# Substitutions in a minibinder against PTS sugar transporter subunit IIA

The target is PTS sugar transporter subunit IIA from Lentisphaerota.

Target sequence: MSRDDIRRLLPEMEKSCFSDVLRPEHIILDLQADCLEQVYAELISTLVSDSKPEMRRLCLQDILDREKTASTFLGHGVALPHSISGGVKSLKAALGLKTQGFVCQQNRINIFLLCLCPEEQHRRYLHFIYRAANILLMPENRQDLLLANSTAQALEIMQIAY

Starting binder sequence: SEEEERLLEERLLIVLGIVPVEYLDEETGEAFADAVEEILENKDLDADEKFKRLVEVAEATKEKILRDNPELRRRRRRRRR

All structures and binding outcomes here are computed, not measured.

## Trial 1

Does the Glu9→Arg variant bind the target less or more avidly than its parent sequence, the starting binder?

Prediction: Less avidly, so the parent sequence stays. Glu9, in the binder's first helix, forms a salt bridge with target Arg123 and rests against Leu126. The variant has no reliable modelled pose, but placing a positive charge opposite Arg123 plausibly turns attraction into repulsion.

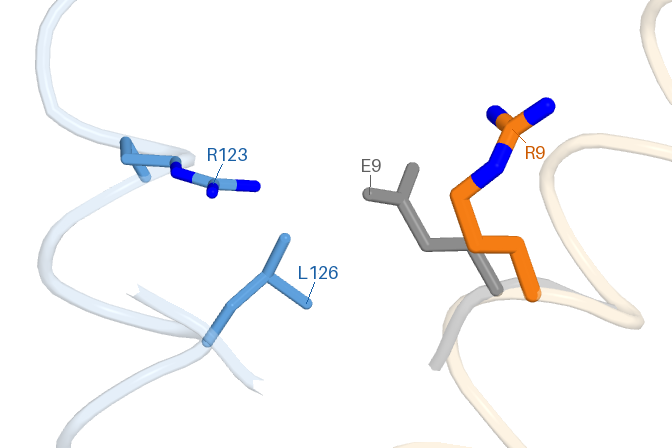
Glu9→Arg laid onto the parent pose, with the old side chain gray, the new one orange, and target Arg123 and Leu126 blue. Throughout, dashed lines are the polar contacts of just the one model drawn; the description keeps to bonds found in a majority of the models.

## Trial 2

Would Glu10→Asn/Arg11→Val make binding worse or better?

Prediction: Worse, and neither substitution is kept. In helix 1, binder Glu10 pairs with target Arg66 and hydrogen-bonds to His82 and His122, while binder Arg11 bonds to the target's Ser71 backbone. The variant cannot be placed with confidence. Short, neutral asparagine may fail to sustain that network, and valine's side chain cannot hydrogen-bond, so either could be responsible.

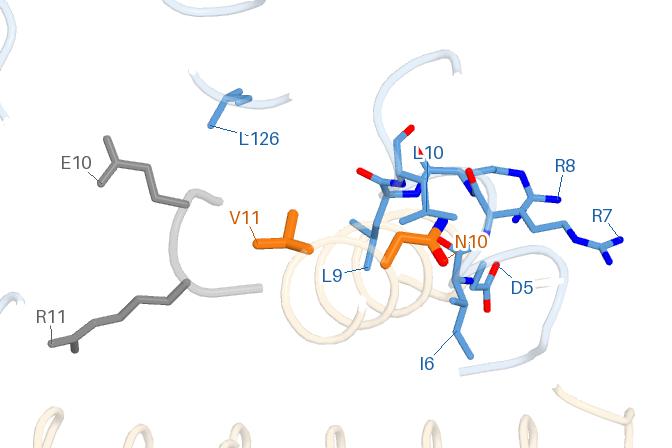
Glu10→Asn/Arg11→Val laid onto the parent pose, with target Asp5 through Leu10 and Leu126.

## Trial 3

True or false: Leu16→Gln/Glu26→Phe/Asp48→Lys/Arg76→Lys weakens binding.

Prediction: True, so the parent sequence stands. Binder Leu16, in helix 1, nestles among target Ile6, Leu9, Leu10 and Tyr130, while the other replaced residues make little or no contact. Polar glutamine probably suits this greasy patch poorly, though the variant gives no dependable pose and does not isolate that substitution.

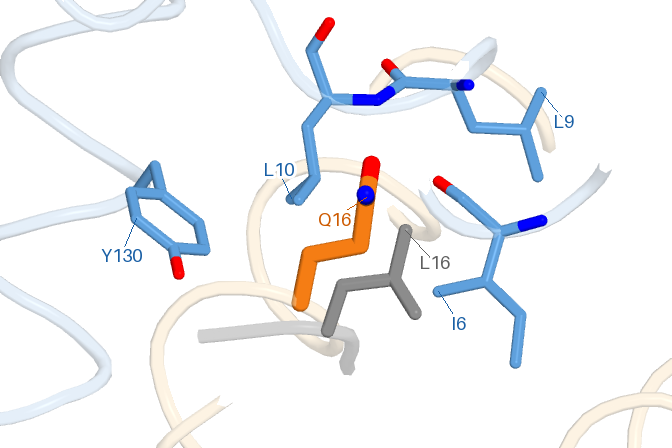
Leu16→Gln laid onto the parent pose, with target Ile6, Leu9, Leu10 and Tyr130.

## Trial 4

Is the interaction likely to be reinforced by Leu13→Phe/Ile18→Val?

Prediction: Yes, greatly, and this variant becomes the parent sequence. In helix 1, Phe13 keeps leucine's contact with target Leu126 and also reaches Met13. Val18 meets target Leu137, as isoleucine does. Binder Arg6 loses its hydrogen bond to target His122, and binder Ile14 its contact with target Leu74. The aromatic ring may fill the hydrophobic surface more completely, but its effect cannot be separated from valine's.

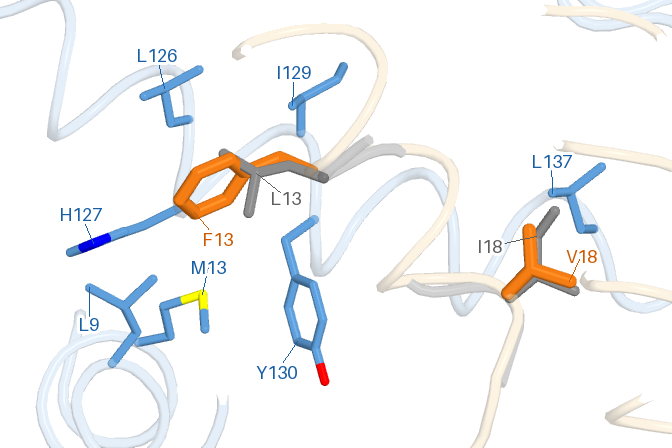
Leu13→Phe/Ile18→Val, with target residues including Met13, Leu126 and Leu137.

## Trial 5

Which way does affinity move with Gly29→Pro?

Prediction: Sharply downward, so glycine stays. Either residue at this helix 2 position only grazes target Arg3, and binder Leu16 even gains contact with target Leu10, so the contacts do not explain the drop. Proline lacks a backbone amide hydrogen and may distort the helix.

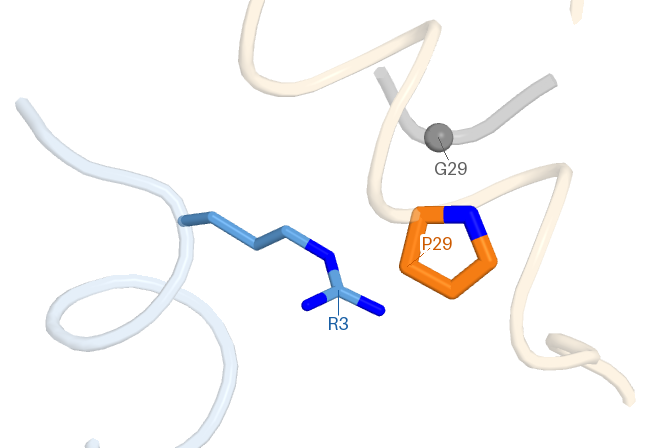
Gly29→Pro, with target Arg3.

## Trial 6

Is Leu7→Ile an upgrade over the parent sequence for binding?

Prediction: Yes, and it is carried forward. In helix 1, Leu7 touches target Ala70, whereas Ile7 lies against Arg66, Thr69 and Ala70. Branching closer to the backbone seems to fit this stretch of the target better, even though binder Phe51 eases away from target Leu74.

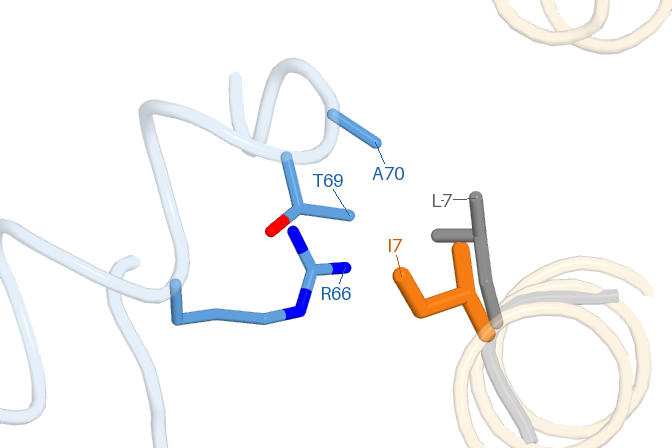
Leu7→Ile, with target Arg66, Thr69 and Ala70.

## Trial 7

Does the Phe51→Leu variant bind less or more avidly than the parent sequence?

Prediction: Far less avidly, so phenylalanine remains. Binder Phe51, in helix 3, only brushes target Phe73 and Leu74, yet the leucine variant has no trustworthy pose. Such light contact hardly explains the loss. The ring may instead help hold the binder's helices in position.

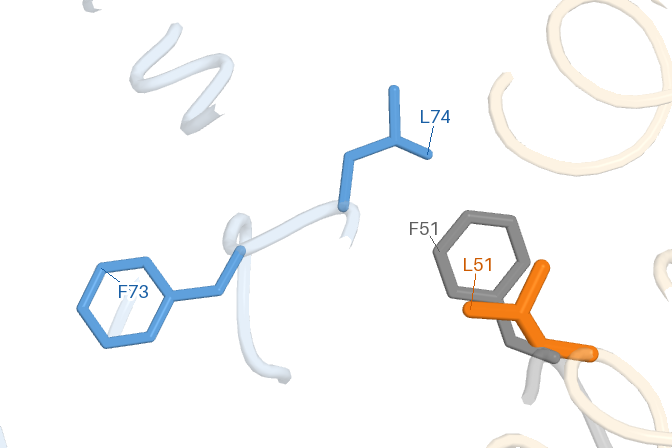
Phe51→Leu laid onto the parent pose, with target Phe73 and Leu74.

## Trial 8

Would Ile7→Gln/Glu9→Asp/Glu30→Asp/Asp48→Ile make binding worse or better?

Prediction: Much worse, and the set is dropped. In the parent, Ile7 sits against target Arg66, Thr69 and Ala70, and Glu9 against target Leu126. Binder Asp48 hydrogen-bonds to the target's Ser71 backbone, while binder Glu30 skims target Arg3. No reliable pose emerges for the variant. Lost nonpolar packing, a lost hydrogen bond and aspartate's low helix propensity could all contribute.

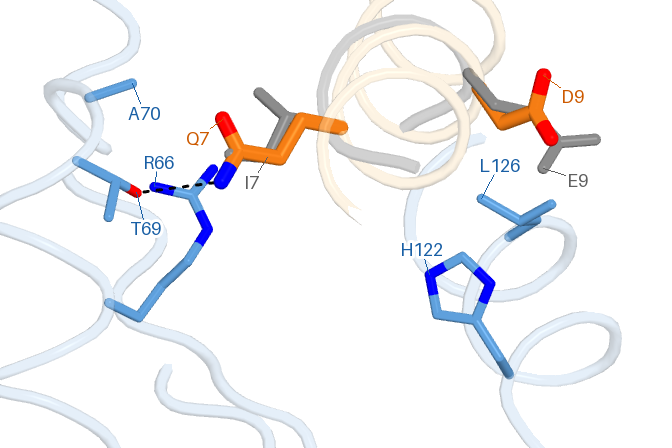
Ile7→Gln/Glu9→Asp laid onto the parent pose, with target Arg66, Thr69, Ala70, His122 and Leu126.

## Trial 9

True or false: Leu16→Met/Pro20→Asn/Glu59→Leu/Lys62→Arg weakens binding.

Prediction: False; binding strengthens, and all four enter the parent sequence. Met16 keeps leucine's contact with target Tyr130 but not Ile6. In the loop after helix 1, Asn20 hydrogen-bonds to target Asn134, where proline makes no lasting contact.

In helix 3, Leu59 gives up glutamate's hydrogen bond to target His76 but lies against both His76 and Leu137. Arg62 bonds to the backbone of target Asn134 instead of Leu137, and leans on Asn134 and Met138. Elsewhere, binder Ile14 regains target Leu74 and binder Val21 meets target Tyr130, while binder Gly17 loses its backbone-to-backbone bond with Asn134. Better coverage around target Asn134 and Leu137 may explain the gain, but no single substitution can be credited.

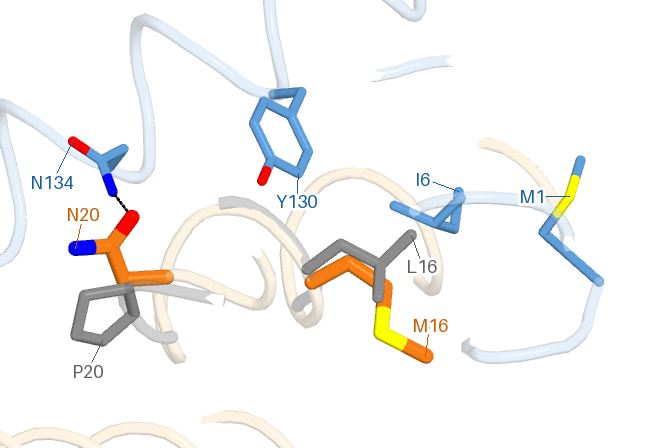
Leu16→Met/Pro20→Asn, with target Met1, Ile6, Tyr130 and Asn134.

## Trial 10

Is the interaction likely to be reinforced by Glu3→Ala/Glu22→Lys/Glu26→Arg/Arg79→Lys?

Prediction: No, it is likely left about as is, and the parent sequence holds. In the binder's loop, Lys22 replaces a like-charge encounter with target Glu14 by a salt bridge. However, Arg26 forfeits glutamate's bridge to target Arg3, and binder Asn20 loses its bond to target Asn134. Binder positions 3 and 79 hardly engage the target in either version. Gains and losses may cancel.

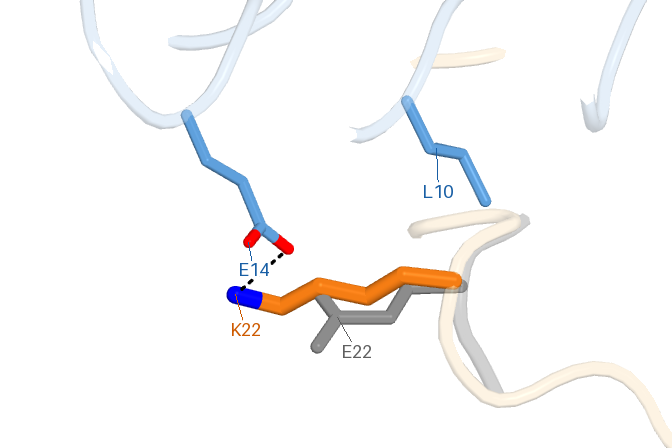
Glu22→Lys, with target Leu10 and Glu14.

## Trial 11

Which way does affinity move with Glu9→Asn/Glu10→Gln/Gly17→Ala/Val18→Phe?

Prediction: Steeply downward, so none is kept. These helix 1 substitutions remove the charges that pair with target Arg123 and Arg66. They also add bulk where the Gly17 backbone bonds to target Asn134 and Val18 touches target Leu137. Lost charge pairing and crowding are both plausible causes, but there is no dependable pose to check.

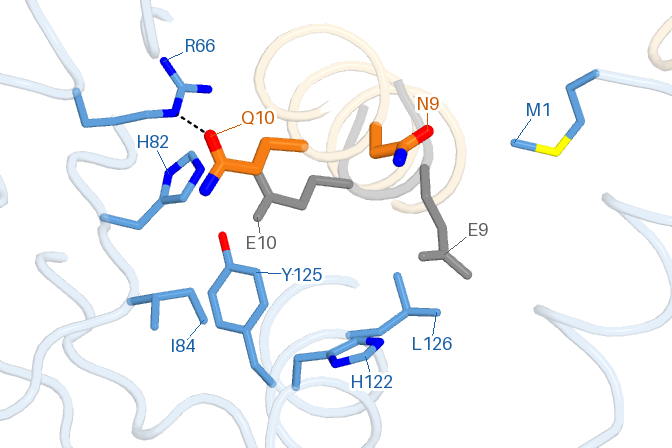
Glu9→Asn/Glu10→Gln laid onto the parent pose, with target residues including Arg66, His82, His122 and Leu126.

## Trial 12

Is Glu26→Gln an upgrade over the parent sequence for binding?

Prediction: No, it is a sideways move and is not adopted. Glu26, in helix 2, forms a salt bridge with target Arg3, whereas glutamine merely grazes Arg7. The bridge from binder Arg77 to target Asp144 also disappears, suggesting that neither pair contributes much.

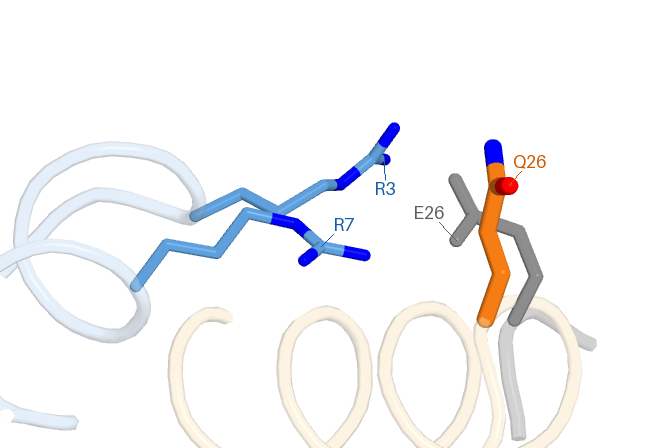
Glu26→Gln, with target Arg3 and Arg7.

## Trial 13

Does the Glu9→Ser variant bind less or more avidly than the parent sequence?

Prediction: About equally avidly, so glutamate stays. Serine still touches target Leu126 but loses the salt bridge to Arg123, while binder Arg6 and Glu10 gain packing against target Ile84 and His82, respectively. The bridge appears dispensable, so arginine's cost in trial 1 more likely reflects its positive charge or bulk.

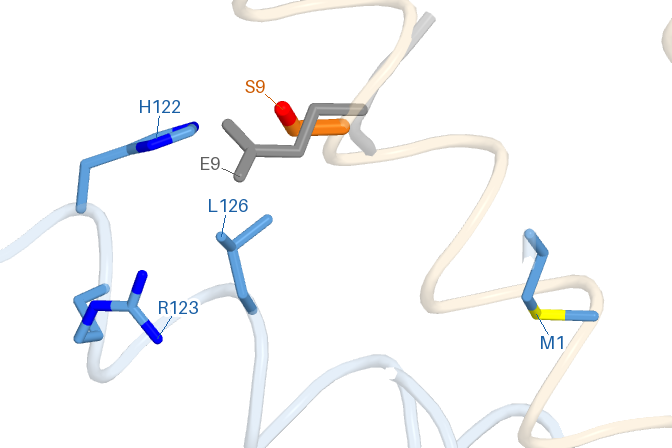
Glu9→Ser, with target Met1, His122, Arg123 and Leu126.

## Trial 14

Would Leu24→Gln/Asp48→Glu/Leu59→Pro/Arg77→Val make binding worse or better?

Prediction: Much worse, leaving the parent sequence unchanged. The pose shifts. Binder loop residue 24 loses its backbone bond to target Arg7, Glu48 lacks aspartate's bond to target Ser71, and Pro59 abandons leucine's contacts with target His76 and Leu137. In helix 4, Val77 touches target Ile157 in place of arginine's bridge to Asp144. Proline disrupting helix 3 is a reasonable suspect, though it is not tested alone.

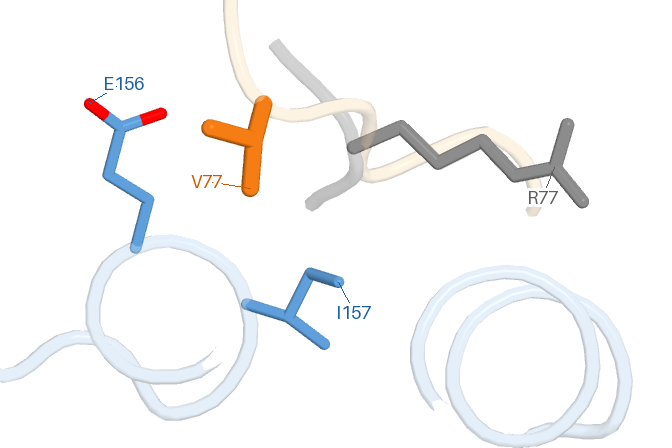
Arg77→Val, with the parent binder laid onto the variant's pose beside target Glu156 and Ile157.

## Trial 15

True or false: Arg6→Met weakens binding.

Prediction: False; binding barely shifts, and arginine is retained. In helix 1, Arg6 pairs with target Glu119 and lies along His122. Methionine preserves only the His122 contact, suggesting that a long side chain serves here with or without a charge.

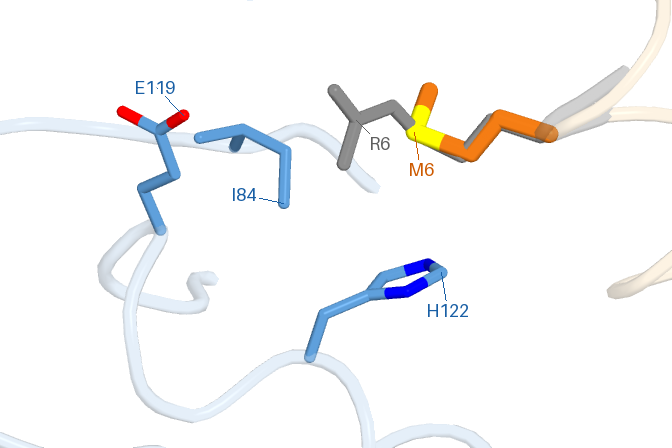
Arg6→Met, with target Ile84, Glu119 and His122.

## Trial 16

Is the interaction likely to be reinforced by Phe13→Tyr/Glu22→Gly?

Prediction: No, it likely stays much the same, and the parent sequence stands. Tyr13 keeps the ring's contacts with target Met13 and Leu126 and adds Ile129. Gly22 sheds most contact with target Leu10, along with the like charge near Glu14. Either aromatic seems acceptable at binder position 13, unless the substitutions offset each other.

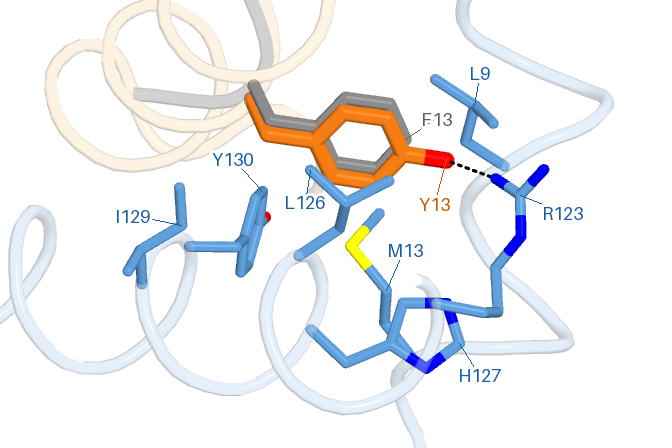
Phe13→Tyr, with target residues including Met13, Leu126 and Ile129.

## Trial 17

Which way does affinity move with Glu22→Ile/Arg62→Lys?

Prediction: Essentially nowhere, and neither is carried forward. Ile22 removes the negative charge near target Glu14 but loses contact with Leu10. Lys62 still touches target Met138, without arginine's bond to Asn134, while binder Asn20 settles against Asn134. Arginine therefore seems inessential at position 62.

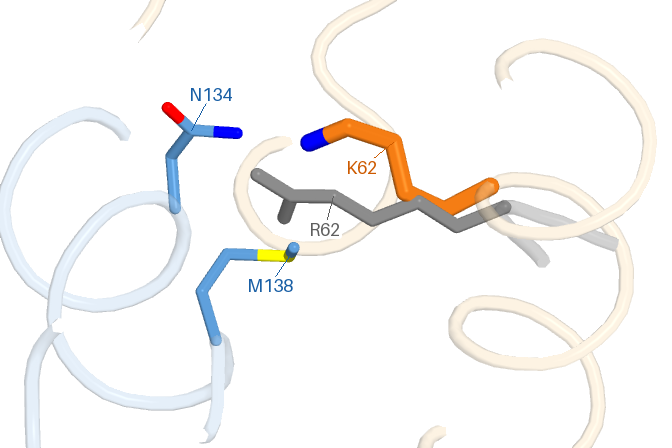
Arg62→Lys, with target Asn134 and Met138.

## Trial 18

Is Arg6→Tyr/Ile14→Trp/Glu22→Pro/Phe51→Ser an upgrade over the parent sequence for binding?

Prediction: No, it is a large downgrade and is discarded. Binder Ile14, in helix 1, fits among target Leu74, Leu80, Ile129 and Ala133. Binder Arg6, Glu22 and Phe51 touch target His122, Leu10 and Leu74, respectively. The variant cannot be reliably placed. Tryptophan may overfill the pocket, and serine removes the ring that trial 7 favors, but the causes cannot be separated.

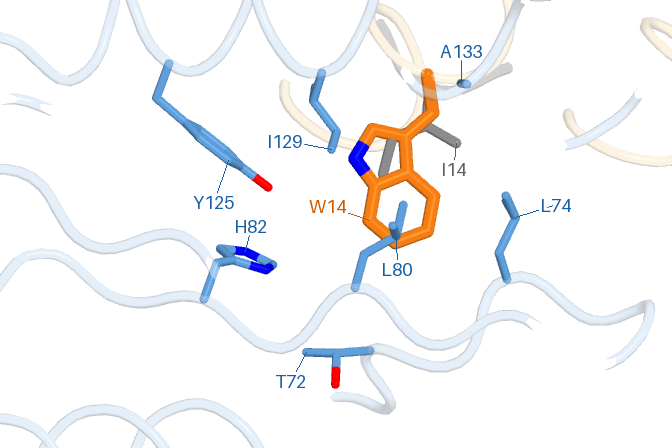
Ile14→Trp laid onto the parent pose, with target residues including Leu74, Leu80, Ile129 and Ala133.

## What this target wants from a binder

The best design comes from trial 9 and is predicted to bind far better than the start. It carries Leu7→Ile/Leu13→Phe/Leu16→Met/Ile18→Val/Pro20→Asn/Glu59→Leu/Lys62→Arg.

Final binder sequence: SEEEERILEERLFIVMGVVNVEYLDEETGEAFADAVEEILENKDLDADEKFKRLVEVALATREKILRDNPELRRRRRRRRR

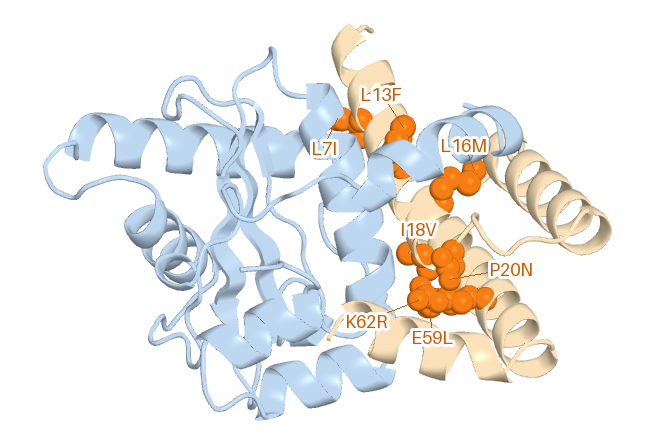
The final complex, with the target pale blue, the binder pale orange, and side chains that differ from the start as orange spheres.

The predictions favor a largely hydrophobic face on binder helix 1: isoleucine at 7, an aromatic at 13, compact aliphatic residues at 14 and 18, and methionine or leucine at 16. Alongside these, binder Glu10 engages target Arg66, His82 and His122, and binder Gly17 lies close to target Asn134. Beyond that helix, the favored binder has Asn20 and Asp48 for hydrogen bonds, Phe51 and Leu59 for packing, and arginine or lysine at 62. Of these preferences, only Ile7 and Phe51 rest on single substitutions.

The modelled salt bridges from binder positions 6, 9 and 26 appear individually expendable. The predictions argue against arginine at 9, proline at 29 and loss of the ring at 51. More tentatively, they disfavor neutralizing Glu10, a polar residue at 7 or 16, proline at 59, and extra bulk at 14, 17 or 18.